# Redesigning a minibinder for a bacterial nucleotidyltransferase domain-containing protein

Our target is a bacterial nucleotidyltransferase domain-containing protein: MNIEISKTEKAVEIIKEEIESKGLKVIKIILFGSRARGDAKEDSDWDLLVLVNKDIPLKIKKEILSNIYRKVAECEKESFEIVITSEKKFLENKNYIGTLSYEVDKEGILIWK

We start from this minibinder: MSEIERIFRRALERIKEAGSLSEVRRILNQALREVLEVLGVPASDLEYLPNDYSPPELAKVLGLSDEVRERFRKFNEDLQEAVRDR

Predicted complex (target, then binder):
């Protein structure tokens, strides 16, 4: 599979840095959506699911995402969609068709471990 | 009540025609939002929809009545069957 994963490298570093600054651990980052399926266009989003070691209160998750999006926008031309969930929630929800976790489990590409 | 059934039935019809898992997910999330609006769920609680809940889990987290939770459970069961049979 010839996906330009290098285009995600700065976003991945920013994601890890911001999450780890809150005392959390990133377990995996998984590419999903059109770029993982192979039907992306040049201007398609990079859809990233970020698995972390524990559930994050919504207020804290919003703060982390806001900081990530701001920093990514300052240094990247690519458009990113970033979803953060716990590994526990992912393992539970991947069993149900229609969830994001199910879609990622079937079609996702591991880009960081 | 009949409005909730109508929303779920239409969603199942669209899911049967969906061409990707992403399309199934989008149809599901839209249907759940519409049903929650009919039930009068506050907009702040609708924030759960981007958080990757199955229908039974969402109904439980939101504290919906046993009758509504059973409808969500049945809809989820029908959805699983509809996609697996393709």
């Amino acid at each position: 599979m010839n996906i330009e994963i290098s285009k995600t490298e700065k976003a991945v570093e920013i994601i890890k840095e911001e999450i780890e600054s809150k005392g959390l651990k990133v377990i995996k980052i998984i590419l999903f959506g059109s770029r993982a399926r192979g039907d992306a266009k040049e201007d398609s989003d990079w859809d990233l699911l970020v698995l972390v070691n524990k559930d994050i209160p919504l207020k804290i998750k919003k703060e982390i995402l806001s900081n990530i999006y701001r920093k990514v926008a300052e240094c990247e031309k690519e458009s990113f969609e970033i979803v953060i969930t716990s590994e526990k929630k992912f393992l539970e929800n991947k069993n149900y068709i229609g969830t994001l976790s199910y879609e990622v489990d079937k079609e996702g590409i591991l880009i960081w471990k | 009540m009949s409005e909730i059934e109508r929303i779920f039935r239409r969603a199942l019809e669209r899911i049967k025609e969906a061409g990707s898992l992403s399309e199934v997910r989008r149809i599901l999330n839209q249907a759940l939002r519409e049903v929650l609006e009919v039930l009068g769920v506050p907009a702040s609680d609708l924030e759960y929809l981007p958080n990757d809940y199955s229908p039974p889990e969402l109904a439980k987290v939101l504290g919906l009545s046993d009758e509504v939770r059973e409808r969500f459970r049945k809809f989820n069961e029908d959805l699983q069957e509809a996609v697996r049979d393709r």

Every structure and binding outcome here is a computer prediction, and none is measured in an assay.

## Step 1: Q80F

With Q80F introduced, predicted affinity falls sharply. In the binder's fifth helix, Gln80 rests against target Tyr96 and Ile97 and hydrogen-bonds to the Ile97 backbone. Phenylalanine still touches Ile97, but loses Tyr96 and cannot make that bond, which probably explains much of the cost. We keep the parent, our best design so far.

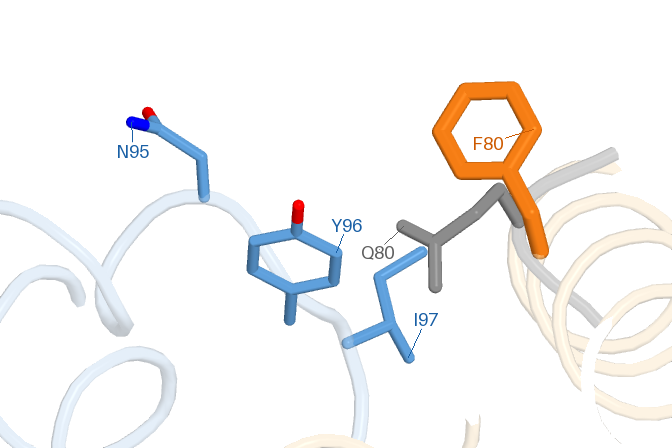
Q80F beside target Asn95, Tyr96 and Ile97, with the old side chain gray, the new one orange and the target's residues blue. Here and below, any dashes link polar atoms that lie close in one sampled model; the text goes by what most predictions agree on, which may be fewer bonds.

## Step 2: N51D+L79Y+Q80E

Computed affinity after N51D+L79Y+Q80E stands far below the parent's. Binder Tyr79 now bonds to the target's Ile97 backbone, while Glu80 only grazes target Tyr96, and Asp51 hardly reaches the target. The salt bridge from binder Glu47 to target Lys62 also goes. We cannot single out one change, but supplying the backbone bond from another position does not rescue this combination.

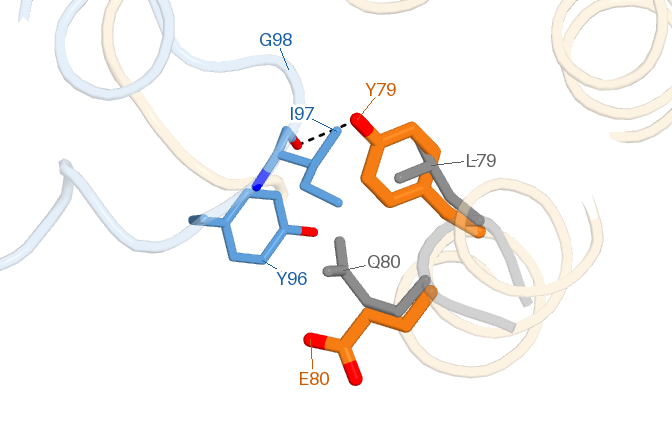
L79Y and Q80E near target Tyr96, Ile97 and Gly98, with the old binder laid onto the new pose.

## Step 3: R25G

We check R25G in silico, and it looks like a major downgrade. Arg25, in the binder's second helix, lies across target Gly98 and Leu100 and forms a salt bridge with Glu103. Glycine gives up nearly all of this, and may also loosen the helix.

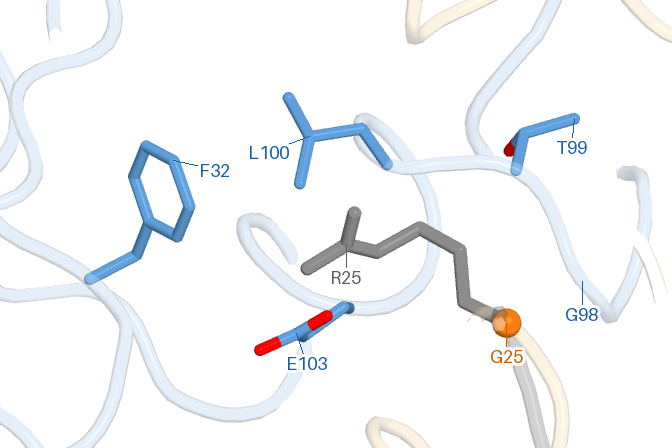
R25G with target Phe32, Gly98, Thr99, Leu100 and Glu103.

## Step 4: S22A+R25L+L79I

As far as predicted binding goes, S22A+R25L+L79I is severely detrimental. The complex cannot be placed reliably, so we have no new contacts to read. Chemically, alanine cannot replace binder Ser22's hydrogen bonds to target Arg37 and Glu103, and leucine cannot replace Arg25's salt bridge. Blame remains uncertain.

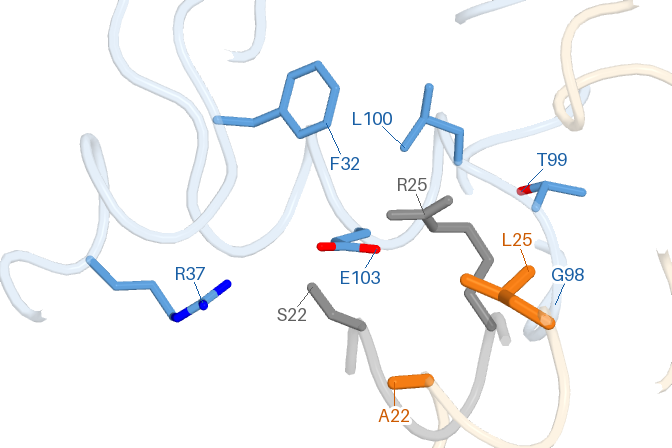
R25L and S22A with target Arg37, Gly98, Leu100 and Glu103.

## Step 5: S54N+E57Q+V83A

In the S54N+E57Q+V83A variant, modelled recognition of the target improves over the parent. Binder Glu57, in the fourth helix, pairs with target Lys89 but sits near the like-charged Glu92. Neutral Gln57 trades that salt bridge for hydrogen bonds to Glu92 and Asn93.

In the preceding binder loop, Asn54 exchanges serine's contact with target Tyr96 for a hydrogen bond to Asn93. Binder Ala83 keeps valine's contact with target Ile97. Less repulsion and better polar pairing are plausible reasons, though no change is isolated. This becomes our parent.

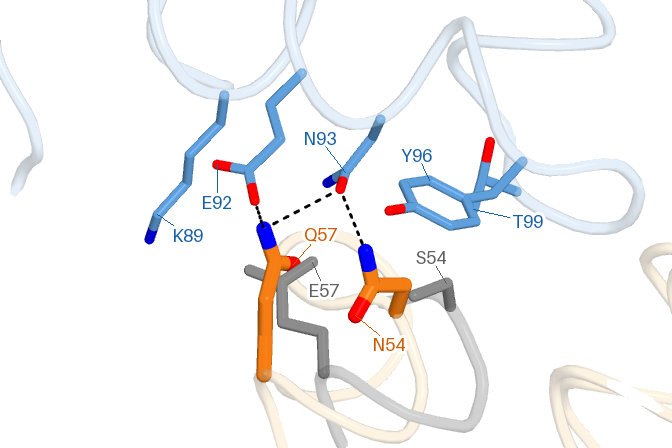
E57Q and S54N with target Lys89, Glu92, Asn93 and Tyr96.

## Step 6: S22N+R25K+N54R

For mutant S22N+R25K+N54R, predicted target binding is greatly diminished. Binder Lys25 keeps the salt bridge to target Glu103 but loses arginine's packing against Gly98 and Leu100. Asn22 only brushes target Arg37 and Glu103, while Arg54 still bonds to target Asn93. Charge alone may be insufficient at position 25, although the accompanying changes cloud that inference.

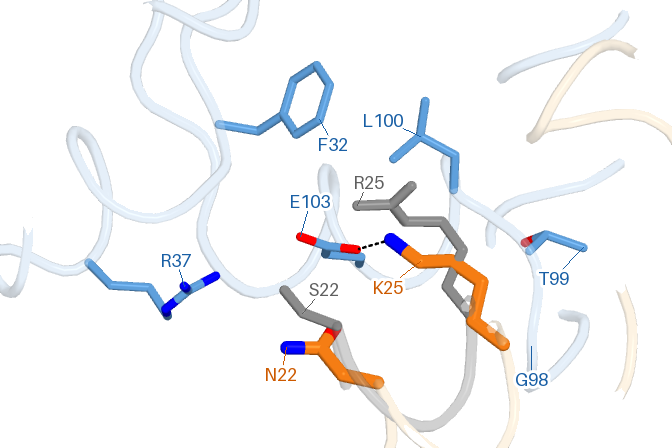
R25K and S22N with target Arg37, Gly98, Leu100 and Glu103.

## Step 7: E77D

With E77D introduced, computed affinity holds steady. Neither acid at this position in the binder's fifth helix makes lasting contact with the target, so shortening it presumably matters little. We keep Glu77.

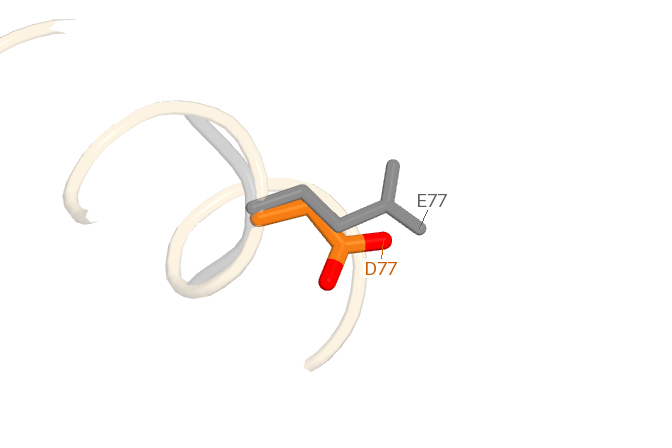
E77D, with no target residue close enough to draw.

## Step 8: A43T+Y48F+R86L

Predicted affinity after A43T+Y48F+R86L stands about level with the parent's. Binder loop positions 43 and 86 stay clear of the target. In the binder's third helix, Phe48 retains tyrosine's packing against target Leu58, Lys62 and Leu65 and adds Lys61, so here the ring seems to suffice. The parent stays.

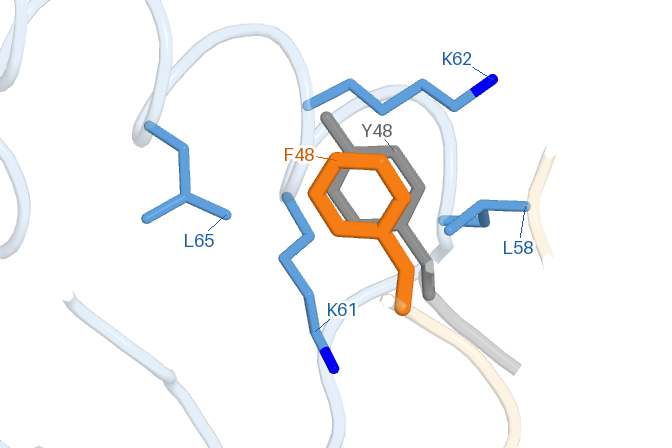
Y48F against target Leu58, Lys61, Lys62 and Leu65.

## Step 9: R25W

Checked in silico, R25W looks like a steep downgrade. Binder Trp25 leans on target Thr99 and Leu100, but loses Gly98 and the Glu103 salt bridge. Taken with the other replacements, this suggests the site wants arginine's particular combination of reach, packing and charge.

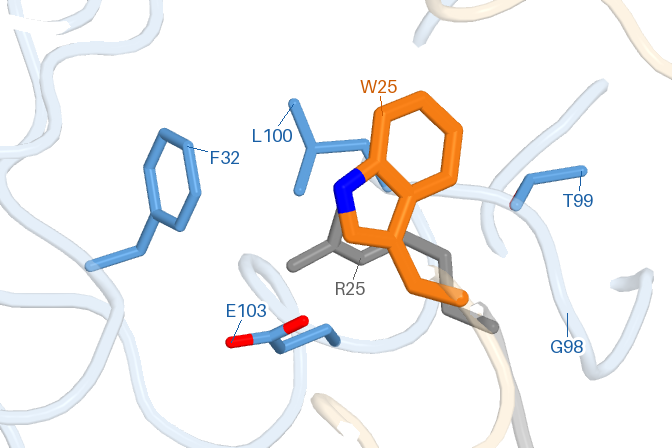
R25W with target Gly98, Thr99, Leu100 and Glu103.

## Step 10: Y48F

For modelled binding, Y48F alone is detrimental. This time binder Phe48 fails to settle against the target's Leu58 patch, and binder Leu79 loses target Ile97. Why the same ring stays put in step 8, the contacts do not tell us. We retain tyrosine.

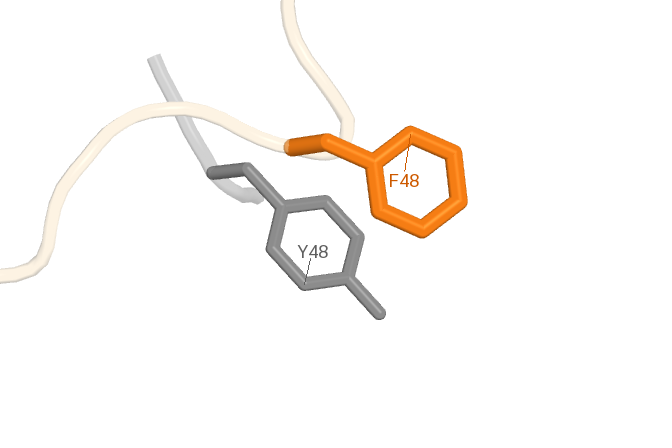
Y48F with the old binder laid onto the new pose and no target residue close enough to draw.

## Step 11: P50M

In the P50M variant, predicted recognition is better than in the parent. Neither proline nor methionine at this position in the binder's third helix holds a contact with the target, but neighbouring Asn51 now rests against target Leu100. The effect is probably indirect: removing proline may let the backbone settle differently. We carry P50M forward in the new parent.

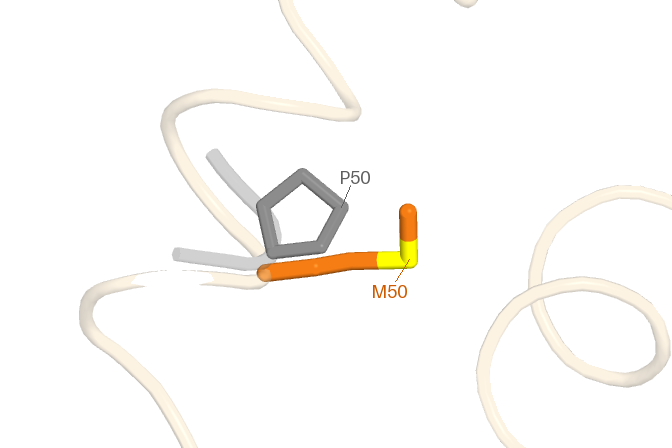
P50M, with no target residue close enough to draw.

## Step 12: Y53F

Mutant Y53F preserves computed target binding. Either ring in this binder loop lies against target Lys89, whose long hydrocarbon stem suits an aromatic partner. The hydroxyl appears dispensable, but without a gain we keep Tyr53.

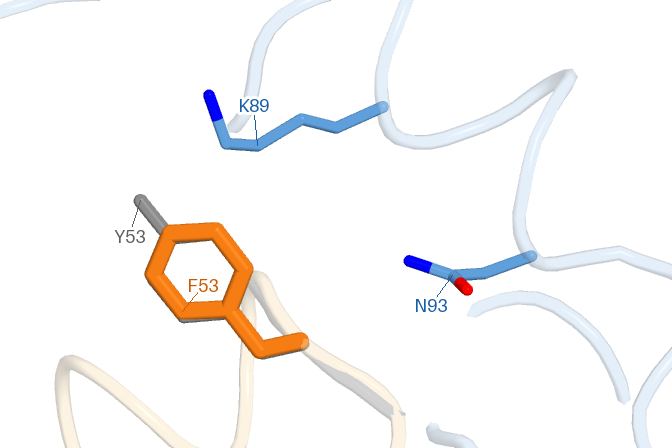
Y53F beside target Lys89 and Asn93.

## Step 13: R86L

With R86L introduced, predicted affinity is essentially unchanged. The binder's terminal residue has no persistent hold on the target, whether charged or hydrophobic. The parent stays.

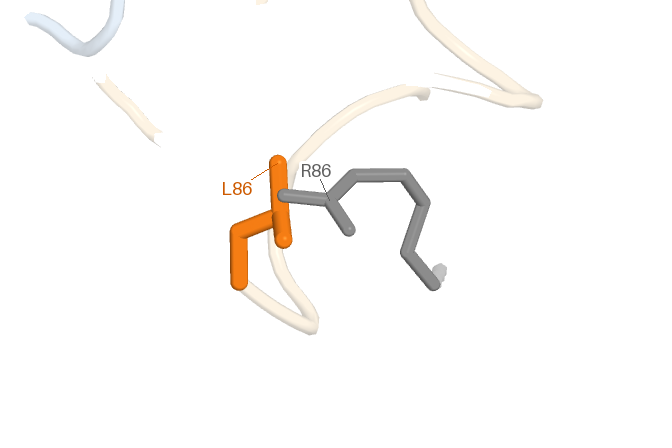
R86L with the old binder laid onto the new pose and no target residue close enough to draw.

## Step 14: V24I+Y48F+A83G

Modelled affinity after V24I+Y48F+A83G roughly matches the parent's. The binder's larger Ile24 now packs against target Ile97, while Gly83 scarcely reaches it and Leu79 loses it. Binder Phe48 keeps tyrosine's contacts. Gains and losses around Ile97 may cancel, and we adopt none of these changes.

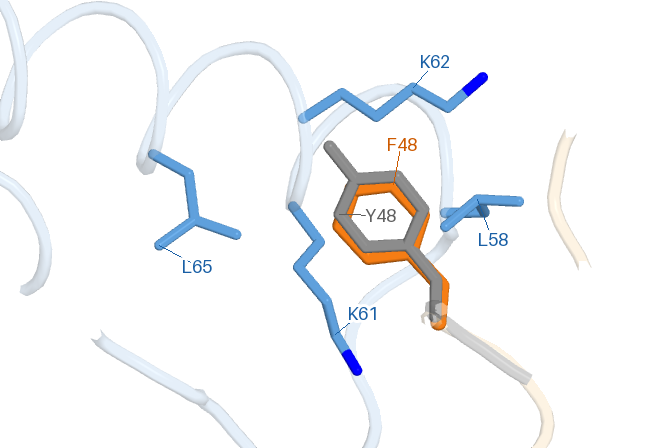
Y48F against target Leu58, Lys61, Lys62 and Leu65.

## Step 15: L21S+S22R+Q80L

In silico, L21S+S22R+Q80L looks like a large downgrade. Binder Leu21 nestles among target Tyr102, Glu103, Lys106 and Glu107; serine offers hydrogen bonds there but much less nonpolar surface. Binder Arg22 brings positive charge close to target Arg37, and Arg25 loses its salt bridge. Binder Leu80 also forfeits the bond to the target's Ile97 backbone. Any of these could contribute.

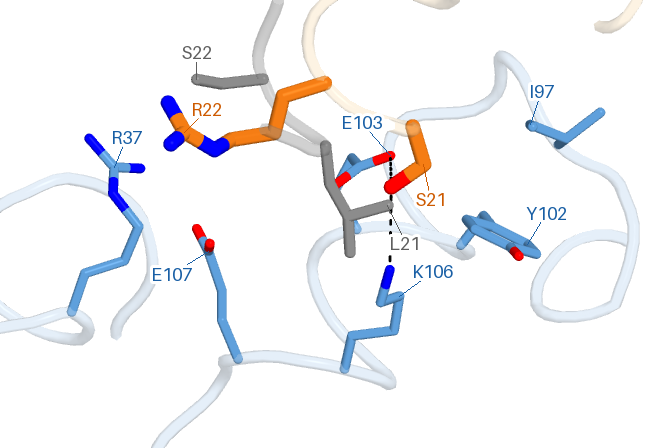
L21S and S22R with target Arg37, Tyr102, Glu103, Lys106 and Glu107.

## Step 16: Y53K

As far as predicted binding goes, Y53K is detrimental. Binder Lys53 leaves target Lys89 and only skims Asn93 and Thr99, while binder Asn51 loses target Leu100. Since phenylalanine is tolerated, the likely problem is losing the ring, perhaps compounded by repulsion between the lysines.

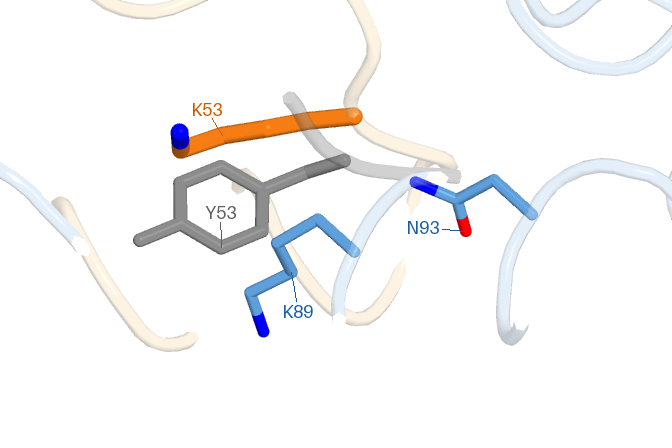
Y53K near target Lys89 and Asn93.

## Step 17: N54F

In the N54F variant, computed recognition about equals the parent's. Binder Phe54 lies against target Glu92 and Tyr96 and bonds to Asn93 through its backbone. However, binder Gln57 loses its bond to Asn93, and Asn51 loses target Leu100. The trade seems even, so we keep Asn54.

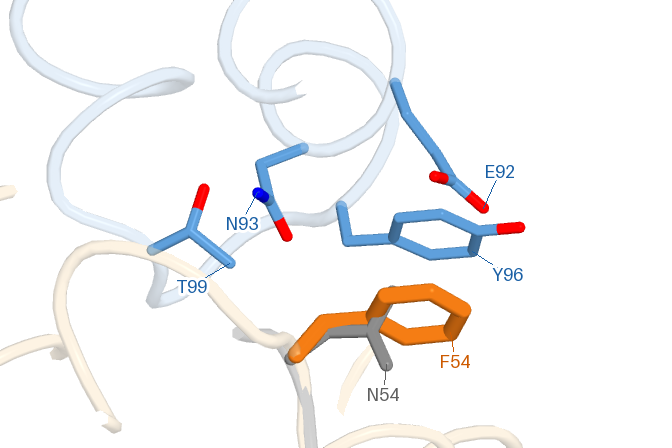
N54F with target Glu92, Asn93, Tyr96 and Thr99.

## The resulting design

Our best design carries P50M+S54N+E57Q+V83A. It is predicted to bind far better than the starting design, with a confidently modelled interface.

Here is its sequence: MSEIERIFRRALERIKEAGSLSEVRRILNQALREVLEVLGVPASDLEYLMNDYNPPQLAKVLGLSDEVRERFRKFNEDLQEAARDR

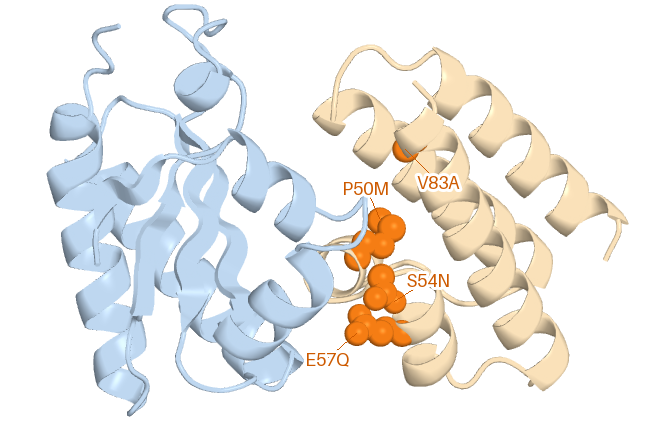
The whole final complex, with the target pale blue, the binder pale orange and side chains that differ from the start as orange spheres.

## What this target wants

The predictions favor a binder that surrounds the target's loop from Tyr96 to Leu100. They favor arginine at binder position 25, covering target Gly98 and Leu100 while pairing with Glu103, and glutamine at 80, bonding to the Ile97 backbone. Nonpolar Leu28, Leu79 and Ala83 on the binder complete the packing around this loop, and Leu21 meets the adjoining target helix.

Near target Lys89, Glu92 and Asn93, they favor an aromatic ring at binder position 53 and neutral hydrogen-bonding residues at 54 and 57, though phenylalanine also serves at 54. Binder Asp52 ties into target Lys61, Thr85 and Asn93, and Asp45 pairs with Lys62, but neither is varied here. Tyrosine is the more dependable ring at binder position 48, against target Leu58 and Leu65, and methionine is favored over proline at 50.

The predictions argue against replacing binder Arg25 or Gln80, putting lysine at 53 and, more tentatively, placing like charges beside target Arg37 or Glu92. The changes tried away from the interface, at binder positions 43, 77 and 86, offer no predicted gain.